Q: The target is the DUF2963 domain-containing protein from Phytoplasma: MTKKIMYKADDKTIDFIVEYNDKGQRIKEIDYKPDGKTIHYISEFNDKGQKIKEITYYPNGKTIHYISEFNDKGQMIKEIFYCIDGETIDCIEEFNDKGRIIKKIIYRYENKN

The starting binder is an antibody Fv, numbered sequentially along each chain: VH: EVQLVESGGGLVQPGGSLRLSCAASGFTFSFRDMSWVRQAPGKGLEWVSVIQSSGSTHYADSVKGRFTISRHNSKNTLYLQMNSLRAEDTAVYYCARVVLSHLVWGQGTTVTVSS VL: DIVMTQSPSFLSASVGDRVTITCRASQGVSLNLAWYQQKPGKAPKLLIYAAEFLDSGVPSRFSGSGSGTEFTLTISSLQPEDFATYYCQQGFSLYPFTFGQGTKLEIK

A model of the two together, with the target as the first chain:
């Protein structure tokens, strides 16, 4: 597995980081906001170069907001929503090939903090 | 700075053909999904086509079979080949880069199909 | 395809007014909704992504809310430069993206 940091034209500000498998295929990409420091989203790809997963962060770039999963036709099949802490799952939704919800799991997390 | 500059628009008769180009700079073109969106005079935005970084393509039903989206990654250029043009294809055509679930737009090029 | 319907199609308002534009999807799109502003002769400009987050440089008088099928764009105190046409756009699946028909906001 190989990582490569891609910079903007100034050769200082990170644009994105790409990860490759042993066959030289892109499997993961970490995209930053214009500041080159705050993560915007992360993409994952299959061995045909198709996006299969997208991890979207809150504007702080530290806590996961939701994760989207796609089939090989690019159709949304699953979405995982996180609570504001970015670690606790709030809800999982699964979708049919017409984009309609076929399963929804709402998590109740009772925690004394 | 991300720049998308469209060209190749013009006046064409019904049944004619045009090829639009979009010169991209300021980002790693080959890693990005790219799209065409059009806007008829006085009308709203209409998605036309997308080509993914994988090479997979998708078309709106209104243009399927007549329009072909393509890209040349080493030239940082997106293309739209438009054949069998109709009056309803008259529009400003925008080149766009896909970011997450939204678009970053070029300035557009005008296509007029007039009989 | 997921049909996006905006309301109203046309809105007349004065500087300083609070303005709300709604966007309804024919099926759930989760948080995958963007709002664009377009001035005459110009390309659309991103205002809001993921239903609620302002794009860099967008004034704080703009806000977005909603999820699933119903979304709103709000301008808390309308400024002269805000008279434009506004579009919502869904990006629920990797394609196609679809747009609302637009809302033209004019000065009263």
């Amino acid at each position: 597995m190989t990582k490569k940091i891609m910079y903007k034209a100034d050769d200082k500000t990170i644009d994105f980081i790409v990860e490759y498998n042993d066959k030289g295929q892109r499997i993961k990409e970490i995209d930053y906001k214009p500041d080159g420091k705050t993560i915007h989203y992360i993409s994952e790809f299959n061995d045909k170069g198709q996006k299969i997963k997208e991890i979207t962060y809150y504007p702080n770039g530290k806590t996961i907001h939701y994760i989207s999963e796609f089939n090989d036709k690019g159709q949304m099949i699953k979405e995982i929503f996180y609570c504001i802490d970015g670690e606790t799952i709030d809800c999982i939704e699964e979708f049919n090939d017409k984009g309609r919800i076929i399963k929804k799991i709402i998590y109740r997390y009772e925690n004394k903090n | 700075e991300v720049q998308l500059v469209e060209s190749g628009g013009g006046l064409v008769q019904p049944g004619g053909s045009l090829r639009l180009s979009c010169a991209a700079s300021g980002f790693t073109f080959s890693f990005r999904d790219m799209s065409w969106v059009r806007q008829a005079p006085g009308k709203g935005l209409e998605w036309v086509s997308v080509i993914q970084s994988s090479g997979s393509t998708h078309y709106a039903d209104s243009v399927k079979g007549r329009f072909t989206i393509s890209r040349h990654n080493s030239k940082n250029t997106l293309y739209l080949q438009m054949n069998s043009l109709r009056a309803e294809d008259t529009a400003v055509y925008y080149c766009a880069r896909v970011v997450l679930s939204h678009l970053v737009w070029g300035q557009g090029t005008t296509v007029t199909v007039s009989s | 395809d997921i049909v996006m319907t905006q309301s109203p199609s046309f809105l007349s308002a004065s500087v300083g007014d609070r303005v709300t534009i709604t966007c309804r999807a024919s099926q759930g799109v989760s948080l995958n909704l963007a709002w664009y502003q377009q001035k005459p002769g110009k390309a659309p400009k991103l205002l809001i992504y993921a239903a609620e987050f302002l794009d860099s440089g967008v004034p704080s008088r703009f806000s977005g809310s909603g999820s699933g099928t119903e979304f709103t764009l709000t301008i808390s105190s309308l400024q002269p430069e805000d008279f434009a046409t506004y579009y919502c756009q869904q990006g629920f699946s990797l394609y196609p993206f679809t747009f609302g028909q637009g809302t033209k906001l004019e000065i009263k």

A: Every structure and binding outcome here is computed, and nothing has been measured.

Q: Heavy-chain S56, in CDR-H2, only grazes the target's Q50. Would you expect S56→R to loosen the binder's hold?

A: Yes, the predicted hold loosens greatly. No reliable bound arrangement emerges, so the arginine's contacts are unknown. Its bulk or charge may be unwelcome, but the serine's slight contact does not explain so large a loss.

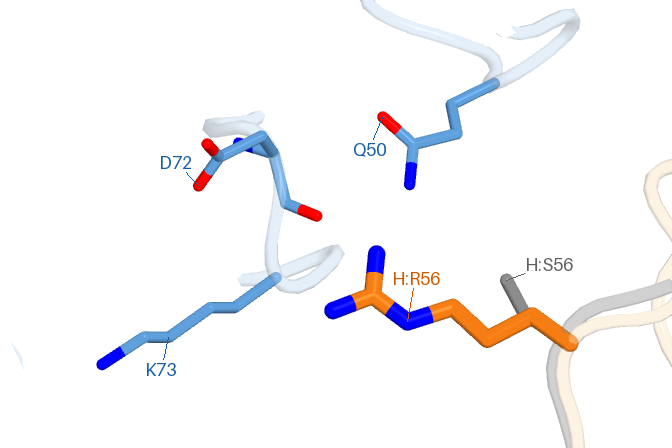
Heavy-chain S56→R is overlaid on the earlier pose, with the old side chain gray, the new one orange and target Q50, D72 and K73 blue. In every panel, a dashed line is a polar contact in that particular model; the text counts only contacts that most of the models share.

Q: Heavy-chain L100, in CDR-H3, rests against the target's H40, Y41 and E54. Does binding get worse or better with L100→Y?

A: Far worse, by prediction, and the antibody cannot be placed with confidence. The likely difficulty is fitting a long, rigid aromatic side chain into a space that suits leucine.

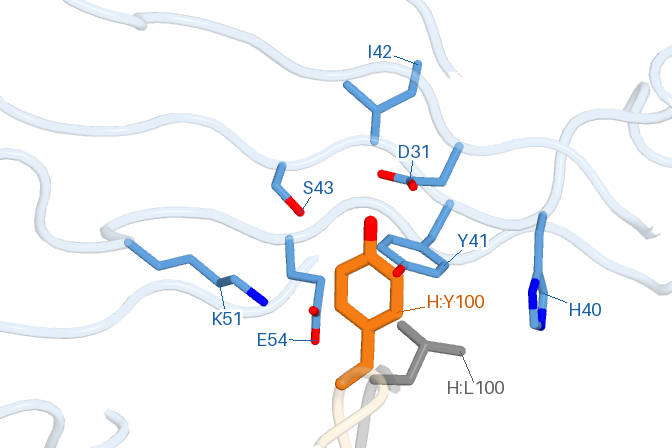
Heavy-chain L100→Y is overlaid on the earlier pose near target H40, Y41 and E54.

Q: Light-chain Q27, in CDR-L1, hydrogen-bonds to the backbone of the target's K98 and G99. Does Q27→E give better affinity than the best design so far?

A: No, much poorer predicted affinity. The glutamate merely brushes the target's K98, G99 and R100. Glutamine's amide can donate hydrogen bonds to backbone carbonyls and a carboxylate cannot, a loss the nearby positive charges apparently fail to offset.

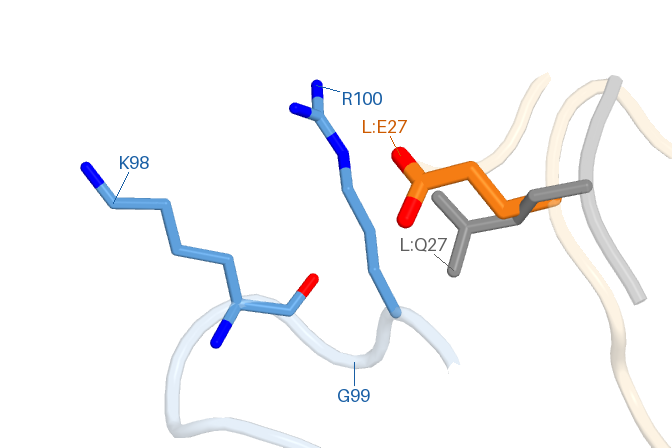
Light-chain Q27→E is shown with target K98, G99 and R100.

Q: Heavy-chain S53, in CDR-H2, hydrogen-bonds to the target's R26. Does S53→M push affinity up or down?

A: Sharply down in the predictions, with no dependable pose. Methionine removes the hydroxyl and adds length, so it probably gives up the hydrogen bond and may crowd the arginine too.

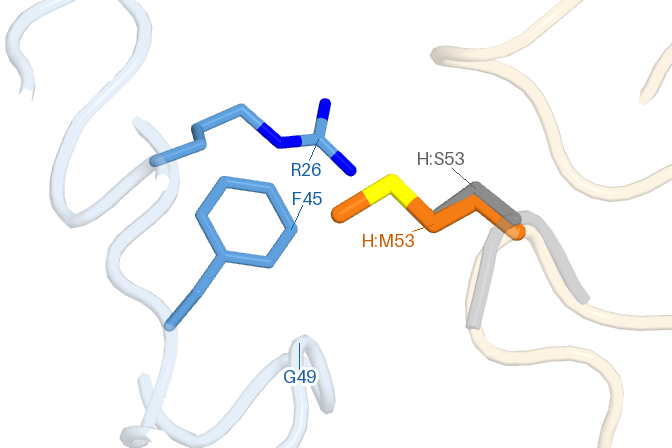
Heavy-chain S53→M is overlaid on the earlier pose near target R26, F45 and G49.

Q: Light-chain G28, in CDR-L1, makes faint contact with the target's G99. Would you expect G28→E to loosen the hold?

A: Yes, the modelled hold is far looser, and the placement is uncertain. Glycine may allow a loop shape that glutamate resists, or the new negative charge may sit poorly near the target's E93.

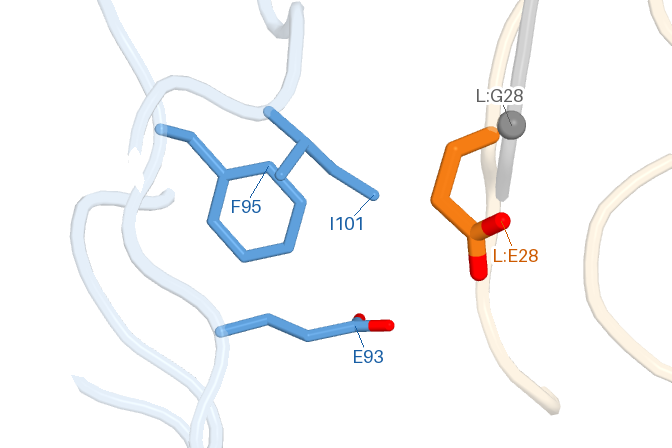
Light-chain G28→E is overlaid on the earlier pose near target E93, F95 and I101.

Q: Light-chain Y49, a framework residue, hydrogen-bonds to the target's K33. Is binding worse or better with Y49→L?

A: Much worse, as computed, and no convincing complex forms. Leucine's side chain cannot hydrogen-bond to the lysine, though the loss of an aromatic ring supporting the neighbouring loops could matter as well.

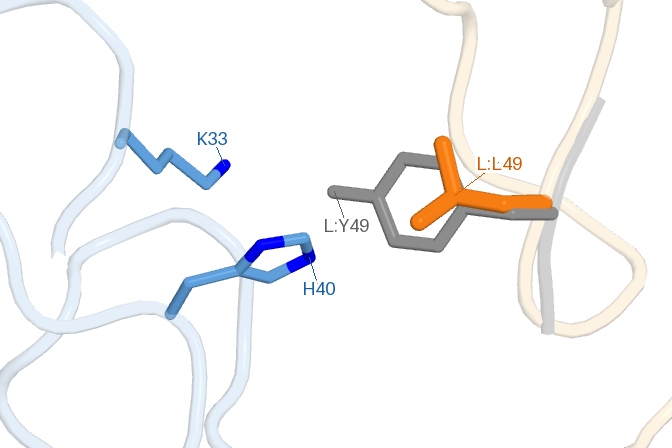
Light-chain Y49→L is overlaid on the earlier pose near target K33 and H40.

Q: Heavy-chain R32, in CDR-H1, lies against the target's F16 and forms salt bridges with its E29 and D31, while sitting close to its positively charged R26. Does R32→Y give better affinity than the best design so far?

A: No, predicted affinity is far poorer, with no trustworthy pose. A neutral tyrosine would relieve the repulsion between the arginines, but it cannot form the salt bridges, which are probably worth much more.

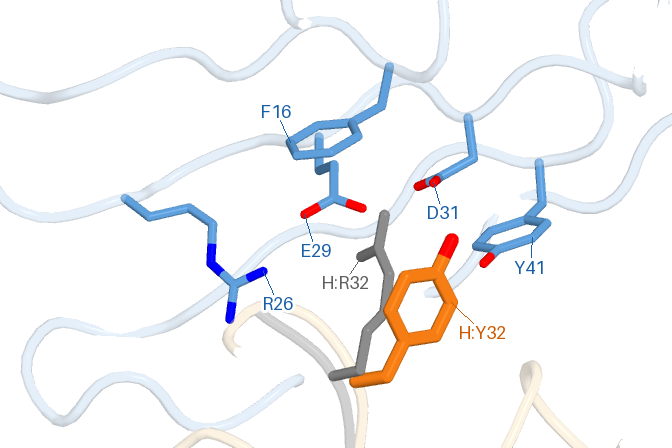
Heavy-chain R32→Y is overlaid on the earlier pose near target F16, R26, E29 and D31.

Q: Back at heavy-chain S53, with its hydrogen bond to the target's R26, does S53→I move affinity up or down?

A: Far down, by prediction, and the binding mode is unresolved. Branched isoleucine fares poorly, as flexible methionine does, which suggests that this spot needs a small side chain, a hydroxyl, or both.

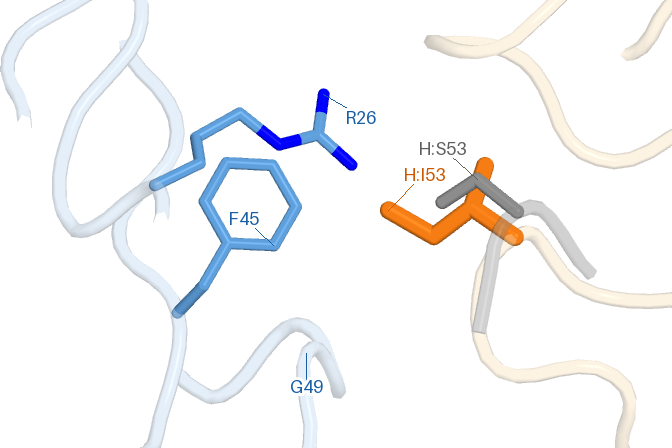
Heavy-chain S53→I is overlaid on the earlier pose near target R26, F45 and G49.

Q: Heavy-chain F31, in CDR-H1, nestles against the target's F16, V18 and R26, and its backbone hydrogen-bonds to that arginine. Would you expect F31→I to loosen the hold?

A: Yes, the computed hold weakens greatly, leaving no reliable contacts to read. Isoleucine is still hydrophobic, so the ring's reach and flat face seem to be what this patch of target strands rewards.

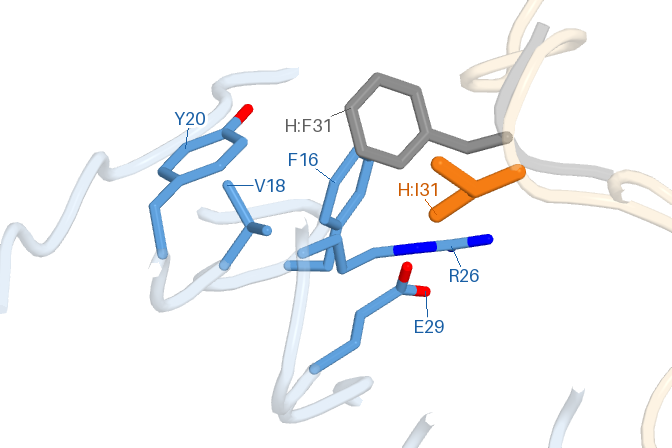
Heavy-chain F31→I is overlaid on the earlier pose near target F16, V18 and R26.

Q: With the same contacts at stake, does heavy-chain F31→Q make binding worse or better?

A: Far worse in the predictions, again without a settled pose. Glutamine offers polar groups, but presumably cannot replace the ring's broad nonpolar surface.

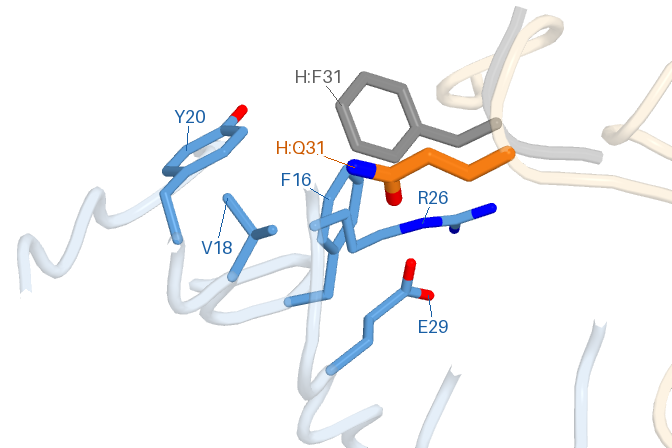
Heavy-chain F31→Q is overlaid on the earlier pose near target F16, V18 and R26.

Q: Light-chain F92, in CDR-L3, sits against the target's M76, F95 and G99. Does F92→Y improve on the affinity of the best design so far?

A: No, expected affinity is much poorer, and the bound arrangement becomes doubtful. Tyrosine adds only a hydroxyl, but a snug, largely nonpolar site may offer that group neither room nor a partner.

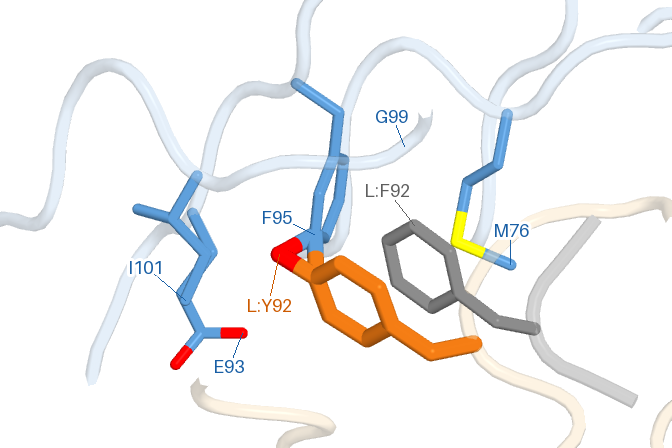
Light-chain F92→Y is shown with target M76, F95 and G99.

Q: Next door, light-chain S93 hydrogen-bonds to the backbone of the target's M76. Does S93→M send affinity up or down?

A: Down, as modelled, though less steeply than in the earlier rounds. Methionine lies against the target's Q75, M76 and G99, but the hydrogen bond is gone. Light-chain L94 also loses its packing with the target's K51 and its backbone hydrogen bond to the target's G74. The larger residue probably nudges the loop out of register.

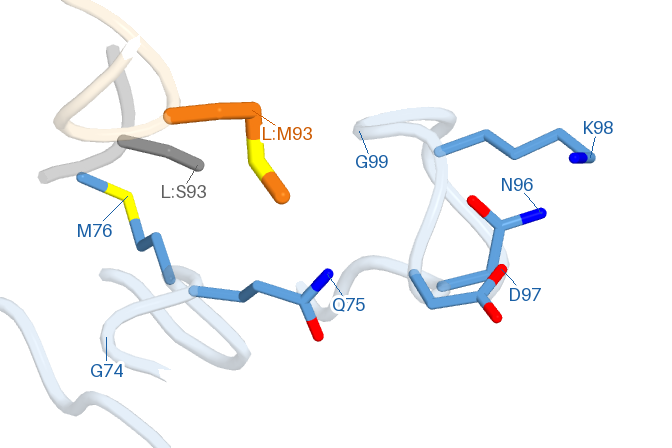
Light-chain S93→M is shown with target G74, Q75, M76 and G99.

Q: Heavy-chain R32 pairs with the target's E29 and D31, touches its F16 and lies near its R26. Would you expect R32→K to loosen the hold?

A: No, it is predicted to tighten it, and this variant replaces the starting sequence as the best design so far. Lysine keeps the salt bridges and the packing, without the close approach to the target's R26. Heavy-chain T28 also gains contact with the target's M6. Set beside the tyrosine result, this suggests that positive charge is needed and that lysine's smaller charged tip supplies it with less repulsion.

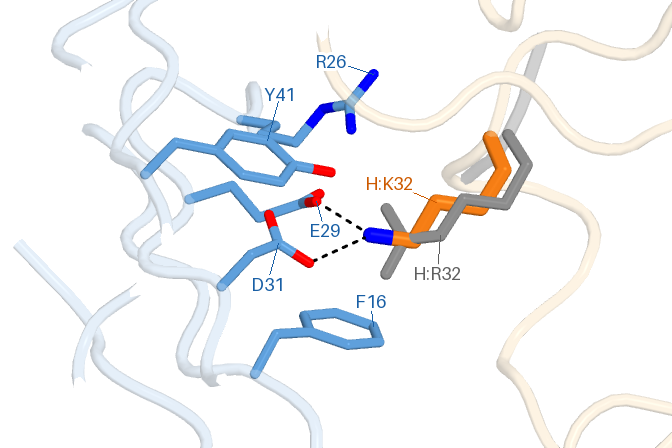
Heavy-chain R32→K is shown with target F16, R26, E29 and D31.

Q: Light-chain N32, in CDR-L1, hydrogen-bonds to the target's E79. With the lysine carried forward, does N32→H make binding worse or better?

A: Better, by prediction, and the substitution is kept. Histidine preserves the hydrogen bond and also presses against the target's Y66, M76 and E79. Its ring appears to fill space that asparagine leaves open while doing the same polar job.

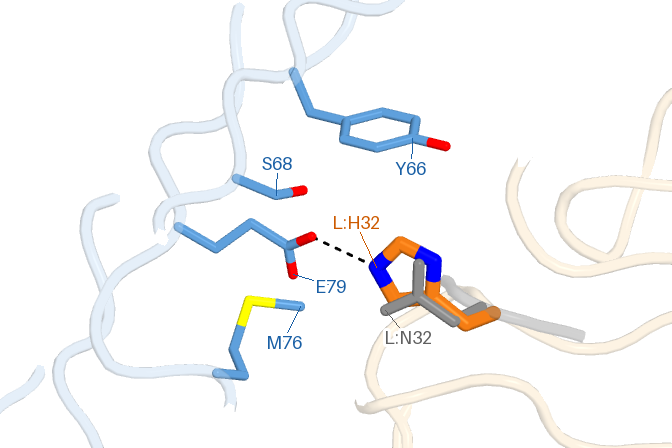
Light-chain N32→H is shown with target Y66, M76 and E79.

Q: Light-chain S30, in the same loop, also hydrogen-bonds to the target's E79. Does S30→T give better affinity than the best design so far?

A: Yes, better computed affinity, so it is carried forward too. Threonine retains the hydrogen bond and reaches the target's F81 and F95. The gain probably comes from setting its extra methyl group against those rings.

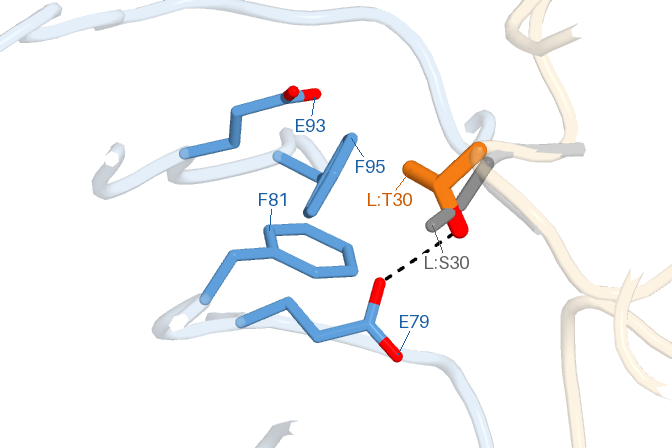
Light-chain S30→T is shown with target E79, F81 and F95.

Q: Returning to heavy-chain L100, against the target's H40, Y41 and E54, does L100→V push affinity up or down?

A: Neither direction, it seems from the predictions, so leucine stays. Valine still meets the target's Y41 and E54 but no longer packs against its H40. That contact looks dispensable, and the site seems to tolerate a smaller aliphatic residue much more readily than a bulky tyrosine.

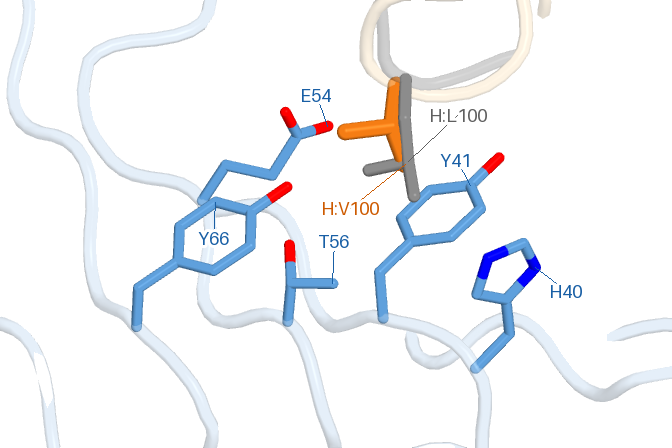
Heavy-chain L100→V is shown with target H40, Y41 and E54.

Q: Light-chain F92 still covers the target's M76, F95 and G99. Would you expect F92→P to loosen the hold?

A: Yes, the predicted hold loosens greatly. Proline only skims the target's M76. In the light chain, Q27 loses its hydrogen bonds to target K98 and G99, and L31 comes away from target Y66. New contacts of light-chain T30 with target E93 and light-chain L94 with target Q75 do not compensate. Removing the aromatic ring and constraining the backbone probably unsettles both loops.

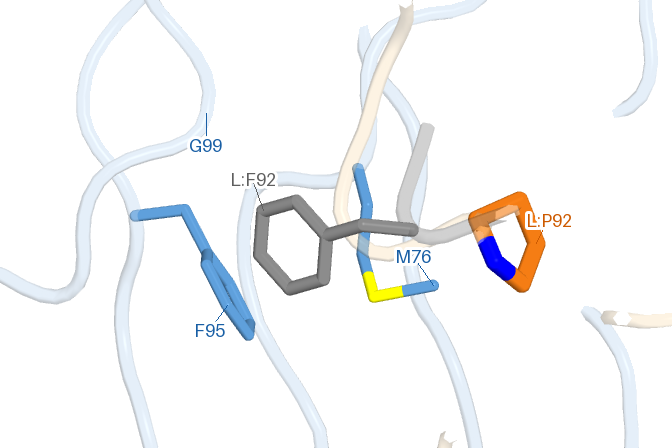
Light-chain F92→P is shown with target M76, F95 and G99.

Q: Light-chain T30 hydrogen-bonds to the target's E79 and touches its F81 and F95. Is binding worse or better with T30→I?

A: Far worse, as modelled, so threonine stays. Isoleucine keeps the contact with the rings but loses the hydrogen bond. Light-chain S93 and L94 also lose their hydrogen bonds to the target's backbone, and L94 parts from target K51. Comparing serine, threonine and isoleucine suggests that extra packing helps here as long as the hydroxyl remains.

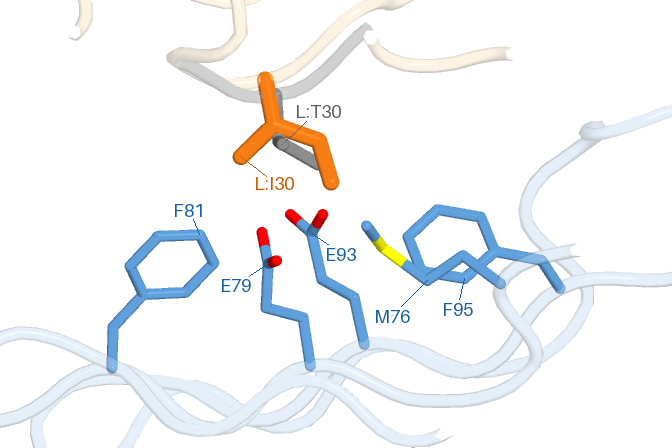
Light-chain T30→I is shown with target E79, F81 and F95.

Q: Which design is best overall?

A: The one with heavy-chain R32→K and light-chain S30→T/N32→H. It has a confidently modelled interface and is predicted to bind far better than the starting design.

Its sequence is: VH: EVQLVESGGGLVQPGGSLRLSCAASGFTFSFKDMSWVRQAPGKGLEWVSVIQSSGSTHYADSVKGRFTISRHNSKNTLYLQMNSLRAEDTAVYYCARVVLSHLVWGQGTTVTVSS VL: DIVMTQSPSFLSASVGDRVTITCRASQGVTLHLAWYQQKPGKAPKLLIYAAEFLDSGVPSRFSGSGSGTEFTLTISSLQPEDFATYYCQQGFSLYPFTFGQGTKLEIK

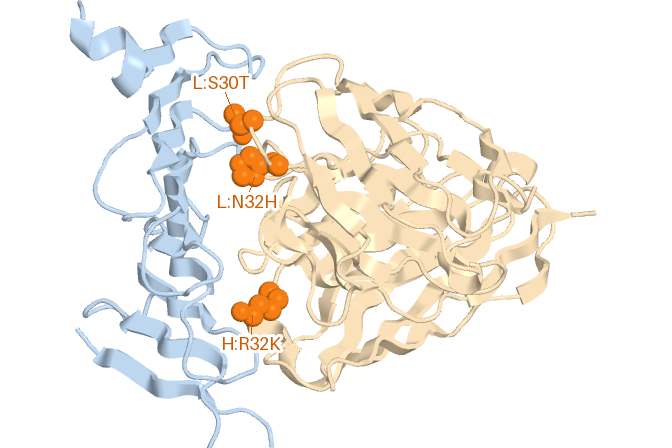
The whole final complex is shown with the target pale blue, the binder pale orange and the side chains that differ from the start as orange spheres.

Q: What does this target want from a binder?

A: In the heavy chain, the predictions favor phenylalanine at 31 against the target's F16, V18 and R26, lysine at 32 for its acidic E29 and D31, serine at 53 for its R26, and leucine or valine at 100 against its Y41 and E54.

In the light chain, they favor threonine at 30 and histidine at 32, which hydrogen-bond to the target's E79 while packing against the aromatic residues around it. They also favor phenylalanine at 92 on the target's M76 and F95, and glutamine at 27 and serine at 93 for bonding to the backbone of its loops. Light-chain G28 and Y49 appear worth keeping. Light-chain L31, F53 and L94 and heavy-chain T28 add packing, though no round tests alternatives there.

The predictions disfavor trading a hydrogen bond or salt bridge for bulk, replacing heavy-chain F31 or light-chain F92, and putting large charged residues at heavy-chain 56 or light-chain 28. They reward modest substitutions that preserve an existing polar contact while adding packing or easing repulsion.